Side-chain changes in a nanobody designed against RsfS

The target is the bacterial ribosomal silencing factor RsfS: MSSIAGAEPARPRRTVPATTDTHATALAAAREALKKKAADVVVLDLRALTGVCDYFIIATGRTDTQVRAIADQVEEGMKEQGQRVWHVEGHRSGRWVLLDFVDIVVHVFDPDARDLYQLEKLWRDAGREEIADD

The starting nanobody, numbered sequentially along the chain like the target, is: QVQLQESGGGLVQAGGSLRLSCAASGSFSSINMMDWDRQAPGKQRELVATIIAHRFIKYADSVKGRFTISRDNAKNTVYLQMNSLKPEDTAVYYCNALDIDDDGDLLDYWGQGTQVTVSS

Predicted structure:
């Protein structure tokens, strides 16, 4: 029975990948974003900086419609690979969509929102990897 | 339009504690970014702590382990618990909120600041 009245469900405990590392999961999410022509796709390595998640994946869509399409593709493509999203925020506005897969978190921004929140600057001490089409 | 009001500053001896509050006059969306910044006399404003989307937290190295940012959504309030205060923590502390409202507008709010003075 799901009891959600007035409270968010607890975030699942971090998993320990038995045969894969979470970097492979982050790259898979980045590739899904690229299927909808996301721009400026980067992976930030947070493993040495926080215990909350291992990686951020940050991607840009040019319009709210594209931002939502990228987010939808990431959610569906990761689900087909056995990675179900735990929580999605911001889908309606299409300015910043956050997809929380627990060990990785995907952020899809439009350009103005990406410049405002500047997550890459906040986490500038993270290892950074730019992801291009194959 | 949201207004931010800081409170809880004051004079405290080194080693003491203070709790800052930043109350918002309205509601934020579930996806936002809330910061505490500080500015000491003659220094540039610096980030102290950030809470992103209610759960991803980053601290400045100088306060890590001593300060805790938290948020009470029911009260539209963000807090900064400051323990083991040092004279170097003396500054005006500012609350900042970055939000995306229901219309998709990008909003950037600042409070007026509250003075924290830590005596040796």

None of these binders has been made or tested, and all structures and binding effects are predictions.

The first design changes the starting nanobody, the initial reference, by Ile100Tyr in CDR3, where isoleucine rests on target Arg95, Trp96 and Tyr117. It is predicted to bind worse. Tyrosine leaves target Trp96 for Ala113 and Leu116, the pose shifts, and binder Leu106 loses most of its packing. The larger ring probably competes for the surface that Leu106 occupies.

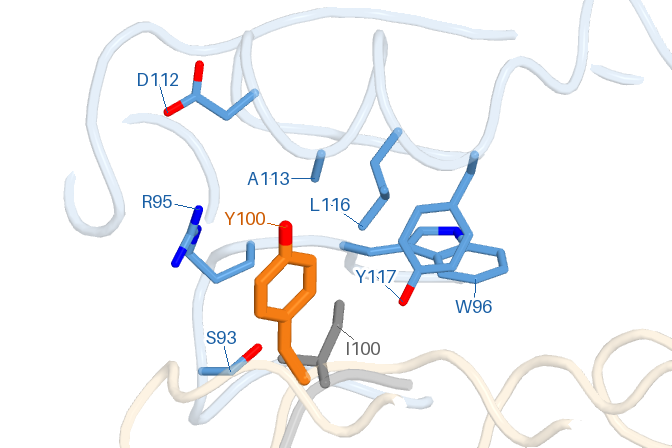
Ile100Tyr near target Arg95, Trp96, Ala113, Leu116 and Tyr117, with the old side chain gray, the new one orange and target residues blue. Only one of the repeated predictions is pictured each time, with dashes for its possible hydrogen bonds; only those that persist from model to model count as bonds in the text.

Gly104Ala adds a methyl group to a CDR3 residue whose backbone hydrogen-bonds to target Arg95. Predicted binding is about the same. Alanine keeps the bond and packs against target Ser93 and Arg95, so there appears to be room for a side chain. The reference is unchanged.

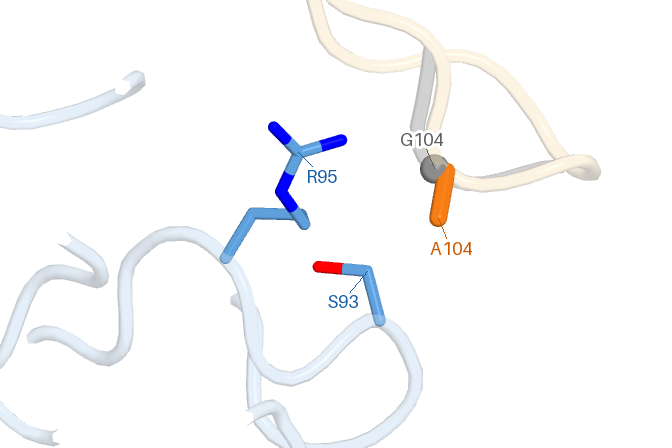
Gly104Ala beside target Ser93 and Arg95.

The next design is Met33Trp/Arg55Phe/Ile57Phe/Asp105Gln. In the reference, Met33 of CDR1 lies against target Tyr117, Arg55 of CDR2 forms a salt bridge with target Asp100, and Ile57 and Asp105 make only glancing contact. This is expected to be a much weaker binder, with no reliable docked structure. The added aromatic bulk may not fit, but no single change can be blamed.

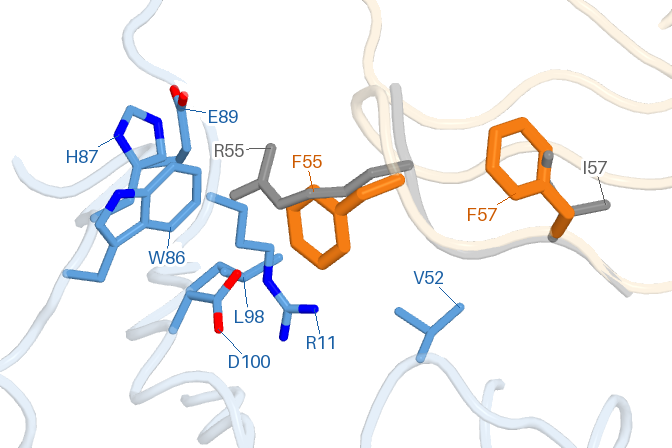
Arg55Phe and Ile57Phe laid onto the reference pose, near target Arg11, Val52, Glu89 and Asp100.

Ala53Trp enlarges a CDR2 residue that just grazes target Leu98. It is expected to neither help nor hurt and is not retained. The indole packs on target Glu89 and Leu98, and the contacts do not explain why this brings no gain.

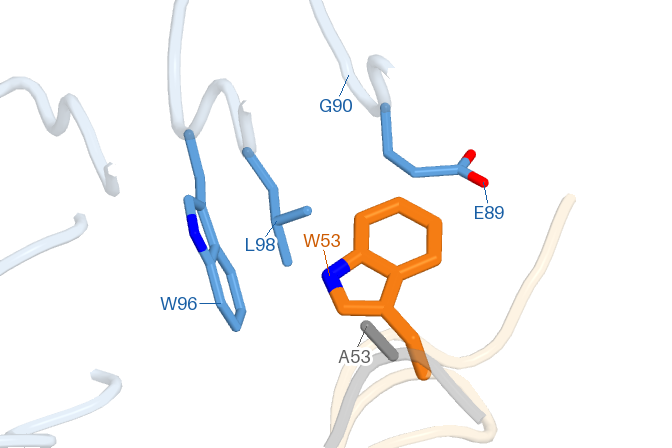
Ala53Trp with target Glu89, Trp96 and Leu98.

In CDR1, Ser30Lys replaces a serine that only brushes target Glu89. Again predicted binding is essentially unchanged, and serine stays. Lysine lies against the glutamate without forming a salt bridge, so the opposite charges probably contribute little.

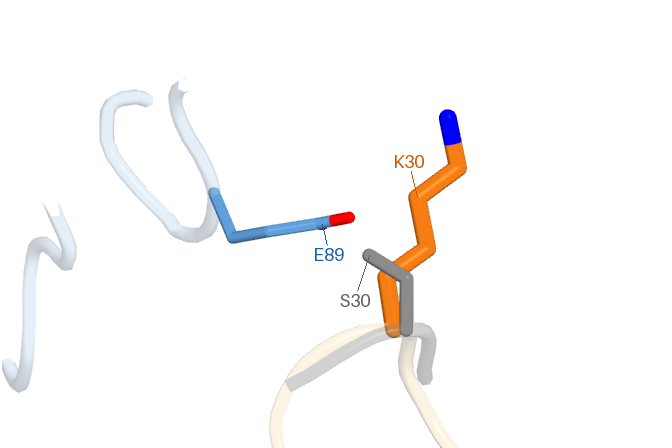
Ser30Lys next to target Glu89.

Met33Arg exchanges the methionine that packs on target Tyr117. The design is predicted to bind better and becomes the reference. Arginine preserves the packing and adds a hydrogen bond to the Tyr117 backbone, which probably outweighs the lost contact between binder Ile31 and target Glu89.

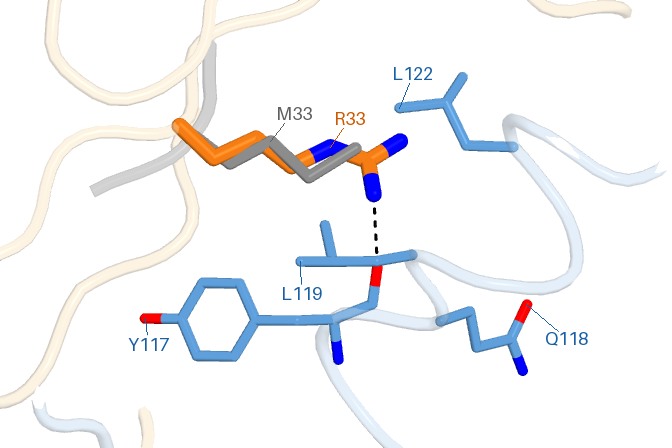
Met33Arg with target Tyr117, Gln118, Leu119 and Leu122.

Arg33Lys keeps the positive charge at this position, where arginine both packs on and hydrogen-bonds to target Tyr117. The change is expected to hurt. Lysine still packs but makes no hydrogen bond, and renewed packing by binder Ile31 does not compensate. Arginine's advantage therefore seems to come from the reach and geometry of its guanidinium group, beyond charge alone.

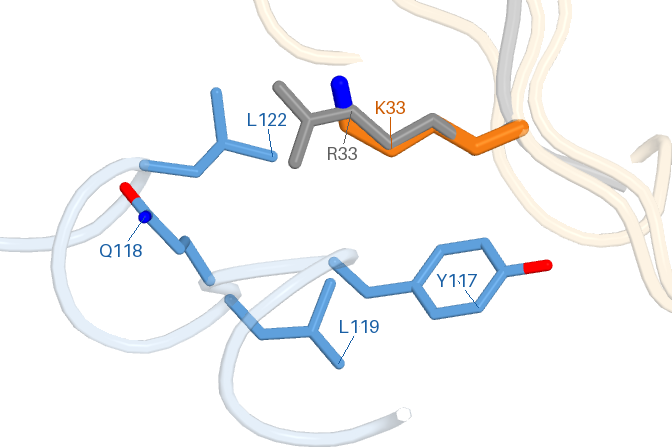
Arg33Lys with target Tyr117, Gln118, Leu119 and Leu122.

Ser30Val/Arg33Asn/Asp99Pro/Leu106Val alters the same arginine and CDR3 Leu106, which covers target Arg95, Asp112, Ala113 and Leu116. Binder Ser30 and Asp99 have little or no contact. The combination is predicted to bind far worse. The pose shifts, Asn33 lacks the bond to target Tyr117, and Val106 no longer reaches target Asp112. Proline may also distort CDR3, though these effects cannot be separated.

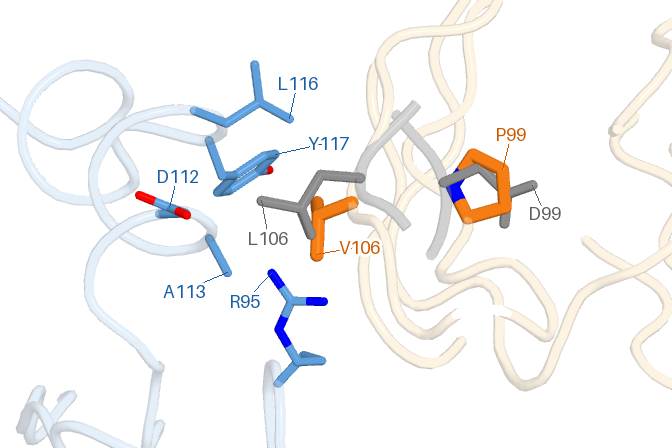
Leu106Val and Asp99Pro near target Arg95, Asp112, Ala113, Leu116 and Tyr117.

Ile31Leu/Ile52Val/Asp99Phe/Gly104Asp spans all three loops. In the reference, Ile31 has no stable contact, Ile52 sits on target Trp96 and Trp123, Asp99 skims target Tyr117, and Gly104 bonds to target Arg95 through its backbone. The result is expected to be a stronger binder, and all four changes pass into the new reference. Leu31 packs on target Glu89, Trp96 and Leu98, while Val52 keeps both tryptophans and adds target Leu119. Asp104 retains the backbone bond and meets target Ser93, and Phe99 remains peripheral. A closer nonpolar fit around Trp96 is a plausible cause, but no change is isolated.

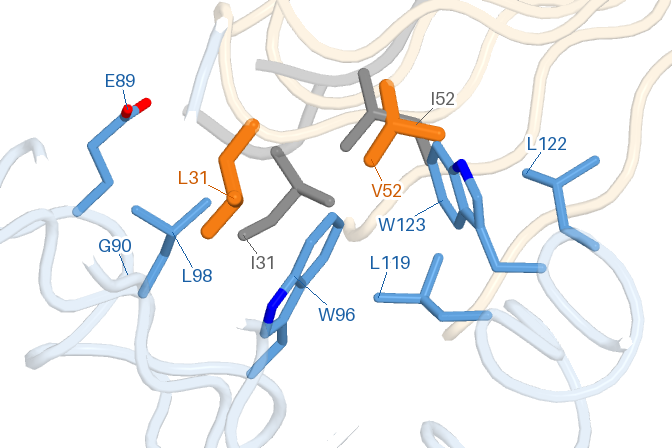
Ile52Val and Ile31Leu among target Glu89, Trp96, Leu98, Leu119 and Trp123.

In Ile57Thr/Leu98Lys/Asp105Asn/Leu107Lys, only binder Leu98, in CDR3, starts with substantial contact, against target Leu116 and Tyr117. Predicted binding stays level, and the reference stands. Lys98 covers the same residues, probably using its aliphatic stem in place of leucine. The other changed residues stay at the margin, and binder Asp108 gains contact with target Leu116.

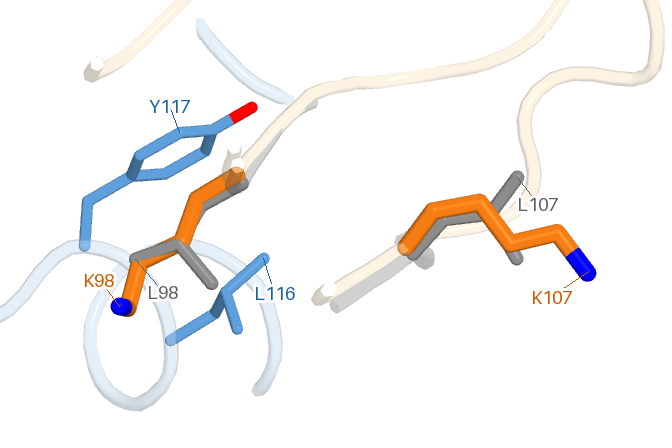
Leu98Lys and Leu107Lys near target Leu116 and Tyr117.

Leu31Asn/Arg33Ile/Ile57Val/Leu98Asp replaces the leucine beside target Trp96, the arginine bonded to target Tyr117, the marginal Ile57 and the leucine on target Leu116 and Tyr117. Together the changes are expected to hurt greatly. Asn31 gains a hydrogen bond to the target Trp96 backbone but loses target Leu98, Ile33 cannot make arginine's bond, and Asp98 sets a carboxylate against nonpolar side chains. Binder Phe56 also loses packing. Any of these could contribute.

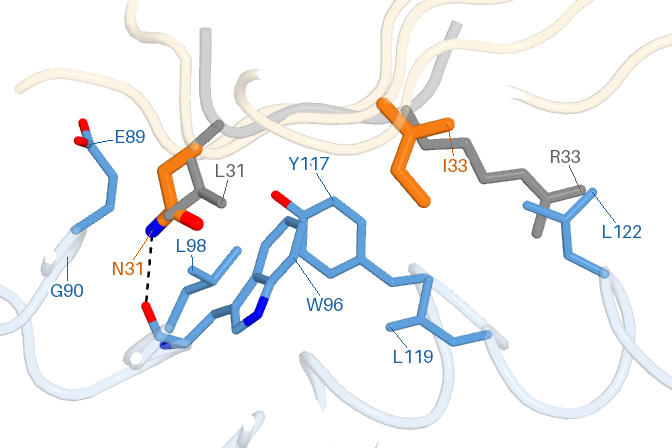
Leu31Asn and Arg33Ile with target Glu89, Trp96, Leu98 and Tyr117.

Arg55Ser removes a CDR2 side chain that now forms salt bridges with target Glu89 and Asp100 while lying close to the like-charged target Arg11. It is expected to make little difference and is not carried forward. Serine only grazes target Val52, and binder His54 picks up a hydrogen bond to target Asp100. That bond and relief from repulsion may offset the lost bridges.

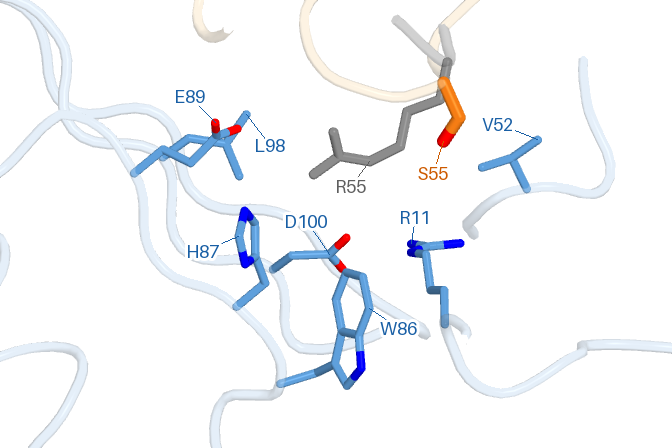
Arg55Ser near target Arg11, Val52, Glu89 and Asp100.

Ser30Lys/Phe56Tyr/Lys58Asp/Leu98Met involves two extensively engaged CDR2 residues. Binder Phe56 nestles among target Val52, Cys53, Phe56, Val105 and Trp123, while Lys58 packs on target Leu122 and Trp123, bonds to the Leu122 backbone and pairs with target Asp125. Binder Ser30 now hydrogen-bonds to target Glu89, and binder Leu98 rests on target Leu116 and Tyr117. The design is predicted to bind much worse and adopts a different pose. Tyr56 keeps only part of the hydrophobic patch, Asp58 pairs with target Arg11 instead, and Lys30 and Met98 hardly touch the target. Reversing the charge opposite Asp125 and bringing a hydroxyl to the patch are both plausible causes.

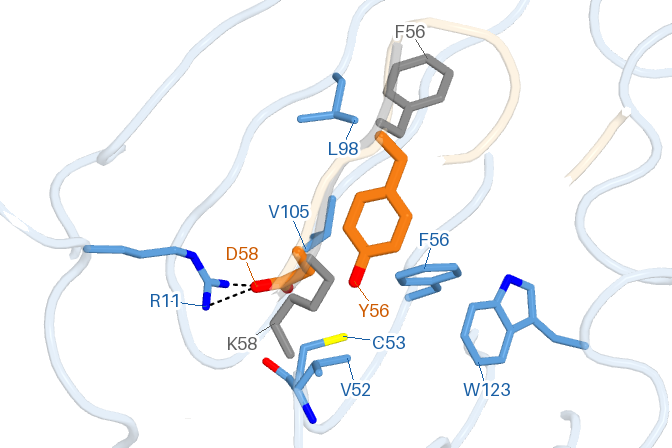
Phe56Tyr and Lys58Asp, with the old binder laid onto the new pose, near target Arg11, Val52, Phe56, Val105 and Trp123.

Arg33Lys/Phe56His/Leu98Phe/Asp105Trp changes the binder's Arg33 and Leu98, both on target Tyr117, its Phe56 in the hydrophobic patch, and the peripheral Asp105. A far weaker binder is expected, and no dependable pose emerges. Lys33 is already unfavorable alone, and the smaller, more polar histidine may fill the patch poorly.

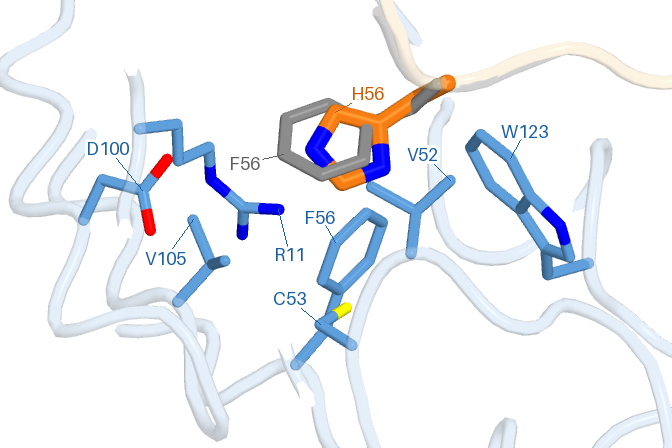
Phe56His laid onto the reference pose, among target Val52, Cys53, Phe56, Val105 and Trp123.

Arg33Trp/Ala53Met/Leu98Asp/Ile100Tyr also replaces that arginine and leucine on target Tyr117, along with Ala53 and Ile100, which touch the target only lightly in this reference. It is predicted to bind far worse, and its placement is uncertain. With no trustworthy contacts, the cause is unresolved, although tyrosine at binder position 100 is unfavorable in the starting background too.

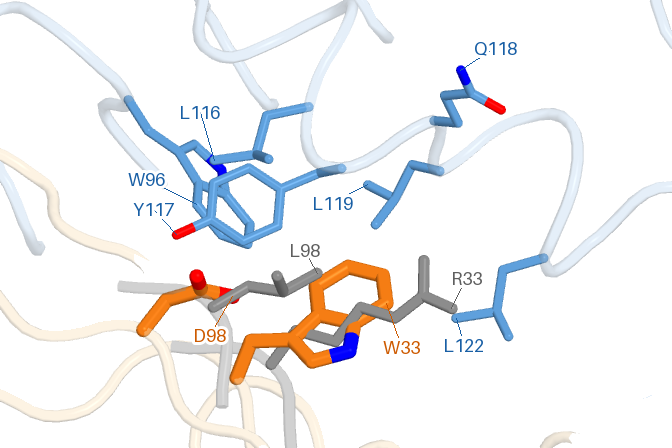
Arg33Trp and Leu98Asp near target Trp96, Leu116, Tyr117 and Leu122.

In Thr50Ser/Phe56Lys/Ile57Phe/Phe99Ile, the outgoing Thr50 packs on target Leu122, binder Phe56 occupies the hydrophobic patch, and Ile57 and Phe99 make faint contact. These changes are expected to hurt severely, and the binder has no well-defined position. Putting a charge in the nonpolar patch is a likely contributor, though it is not examined alone.

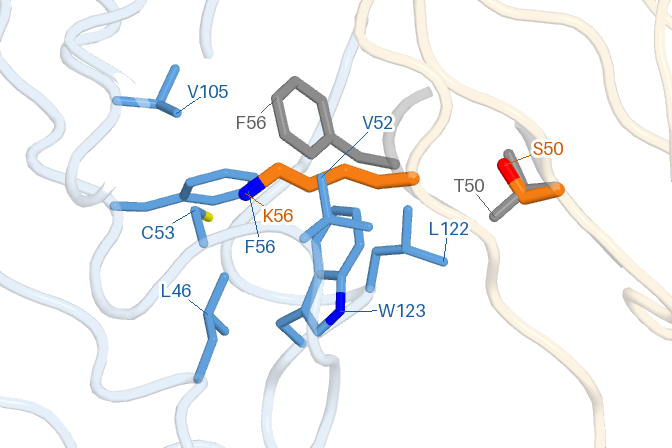
Phe56Lys and Thr50Ser laid onto the reference pose, near target Val52, Phe56, Val105, Leu122 and Trp123.

The best design overall carries Ile31Leu/Met33Arg/Ile52Val/Asp99Phe/Gly104Asp. It is predicted to bind far better than the starting nanobody, through a confidently modelled interface.

Its sequence is: QVQLQESGGGLVQAGGSLRLSCAASGSFSSLNRMDWDRQAPGKQRELVATIVAHRFIKYADSVKGRFTISRDNAKNTVYLQMNSLKPEDTAVYYCNALFIDDDDDLLDYWGQGTQVTVSS

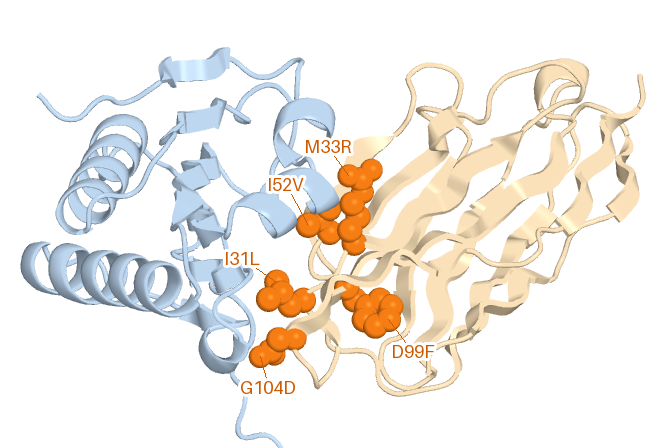
The final complex, with the target pale blue, the binder pale orange and the side chains that differ from the start as orange spheres.

Against RsfS, the predictions favor a largely nonpolar interface secured by hydrogen bonds to the target backbone. The clearest preference is arginine at binder position 33, bonded to target Tyr117, where methionine and lysine both fare worse. Evidence from combined changes favors aliphatic residues at 31 and 52 around target Trp96, phenylalanine at 56 in the patch by target Val105 and Trp123, lysine at 58 facing target Asp125, and side chains with enough nonpolar length at 98 and 106 to cover target Leu116. Position 104 keeps its backbone bond to target Arg95 as glycine, alanine or aspartate. Lysine at 30 and tryptophan at 53 bring no predicted gain, and the salt bridges at 55 appear dispensable. The predictions argue against tyrosine at 100 and, less conclusively, against polar replacements at 56 and aspartate at 58 or 98.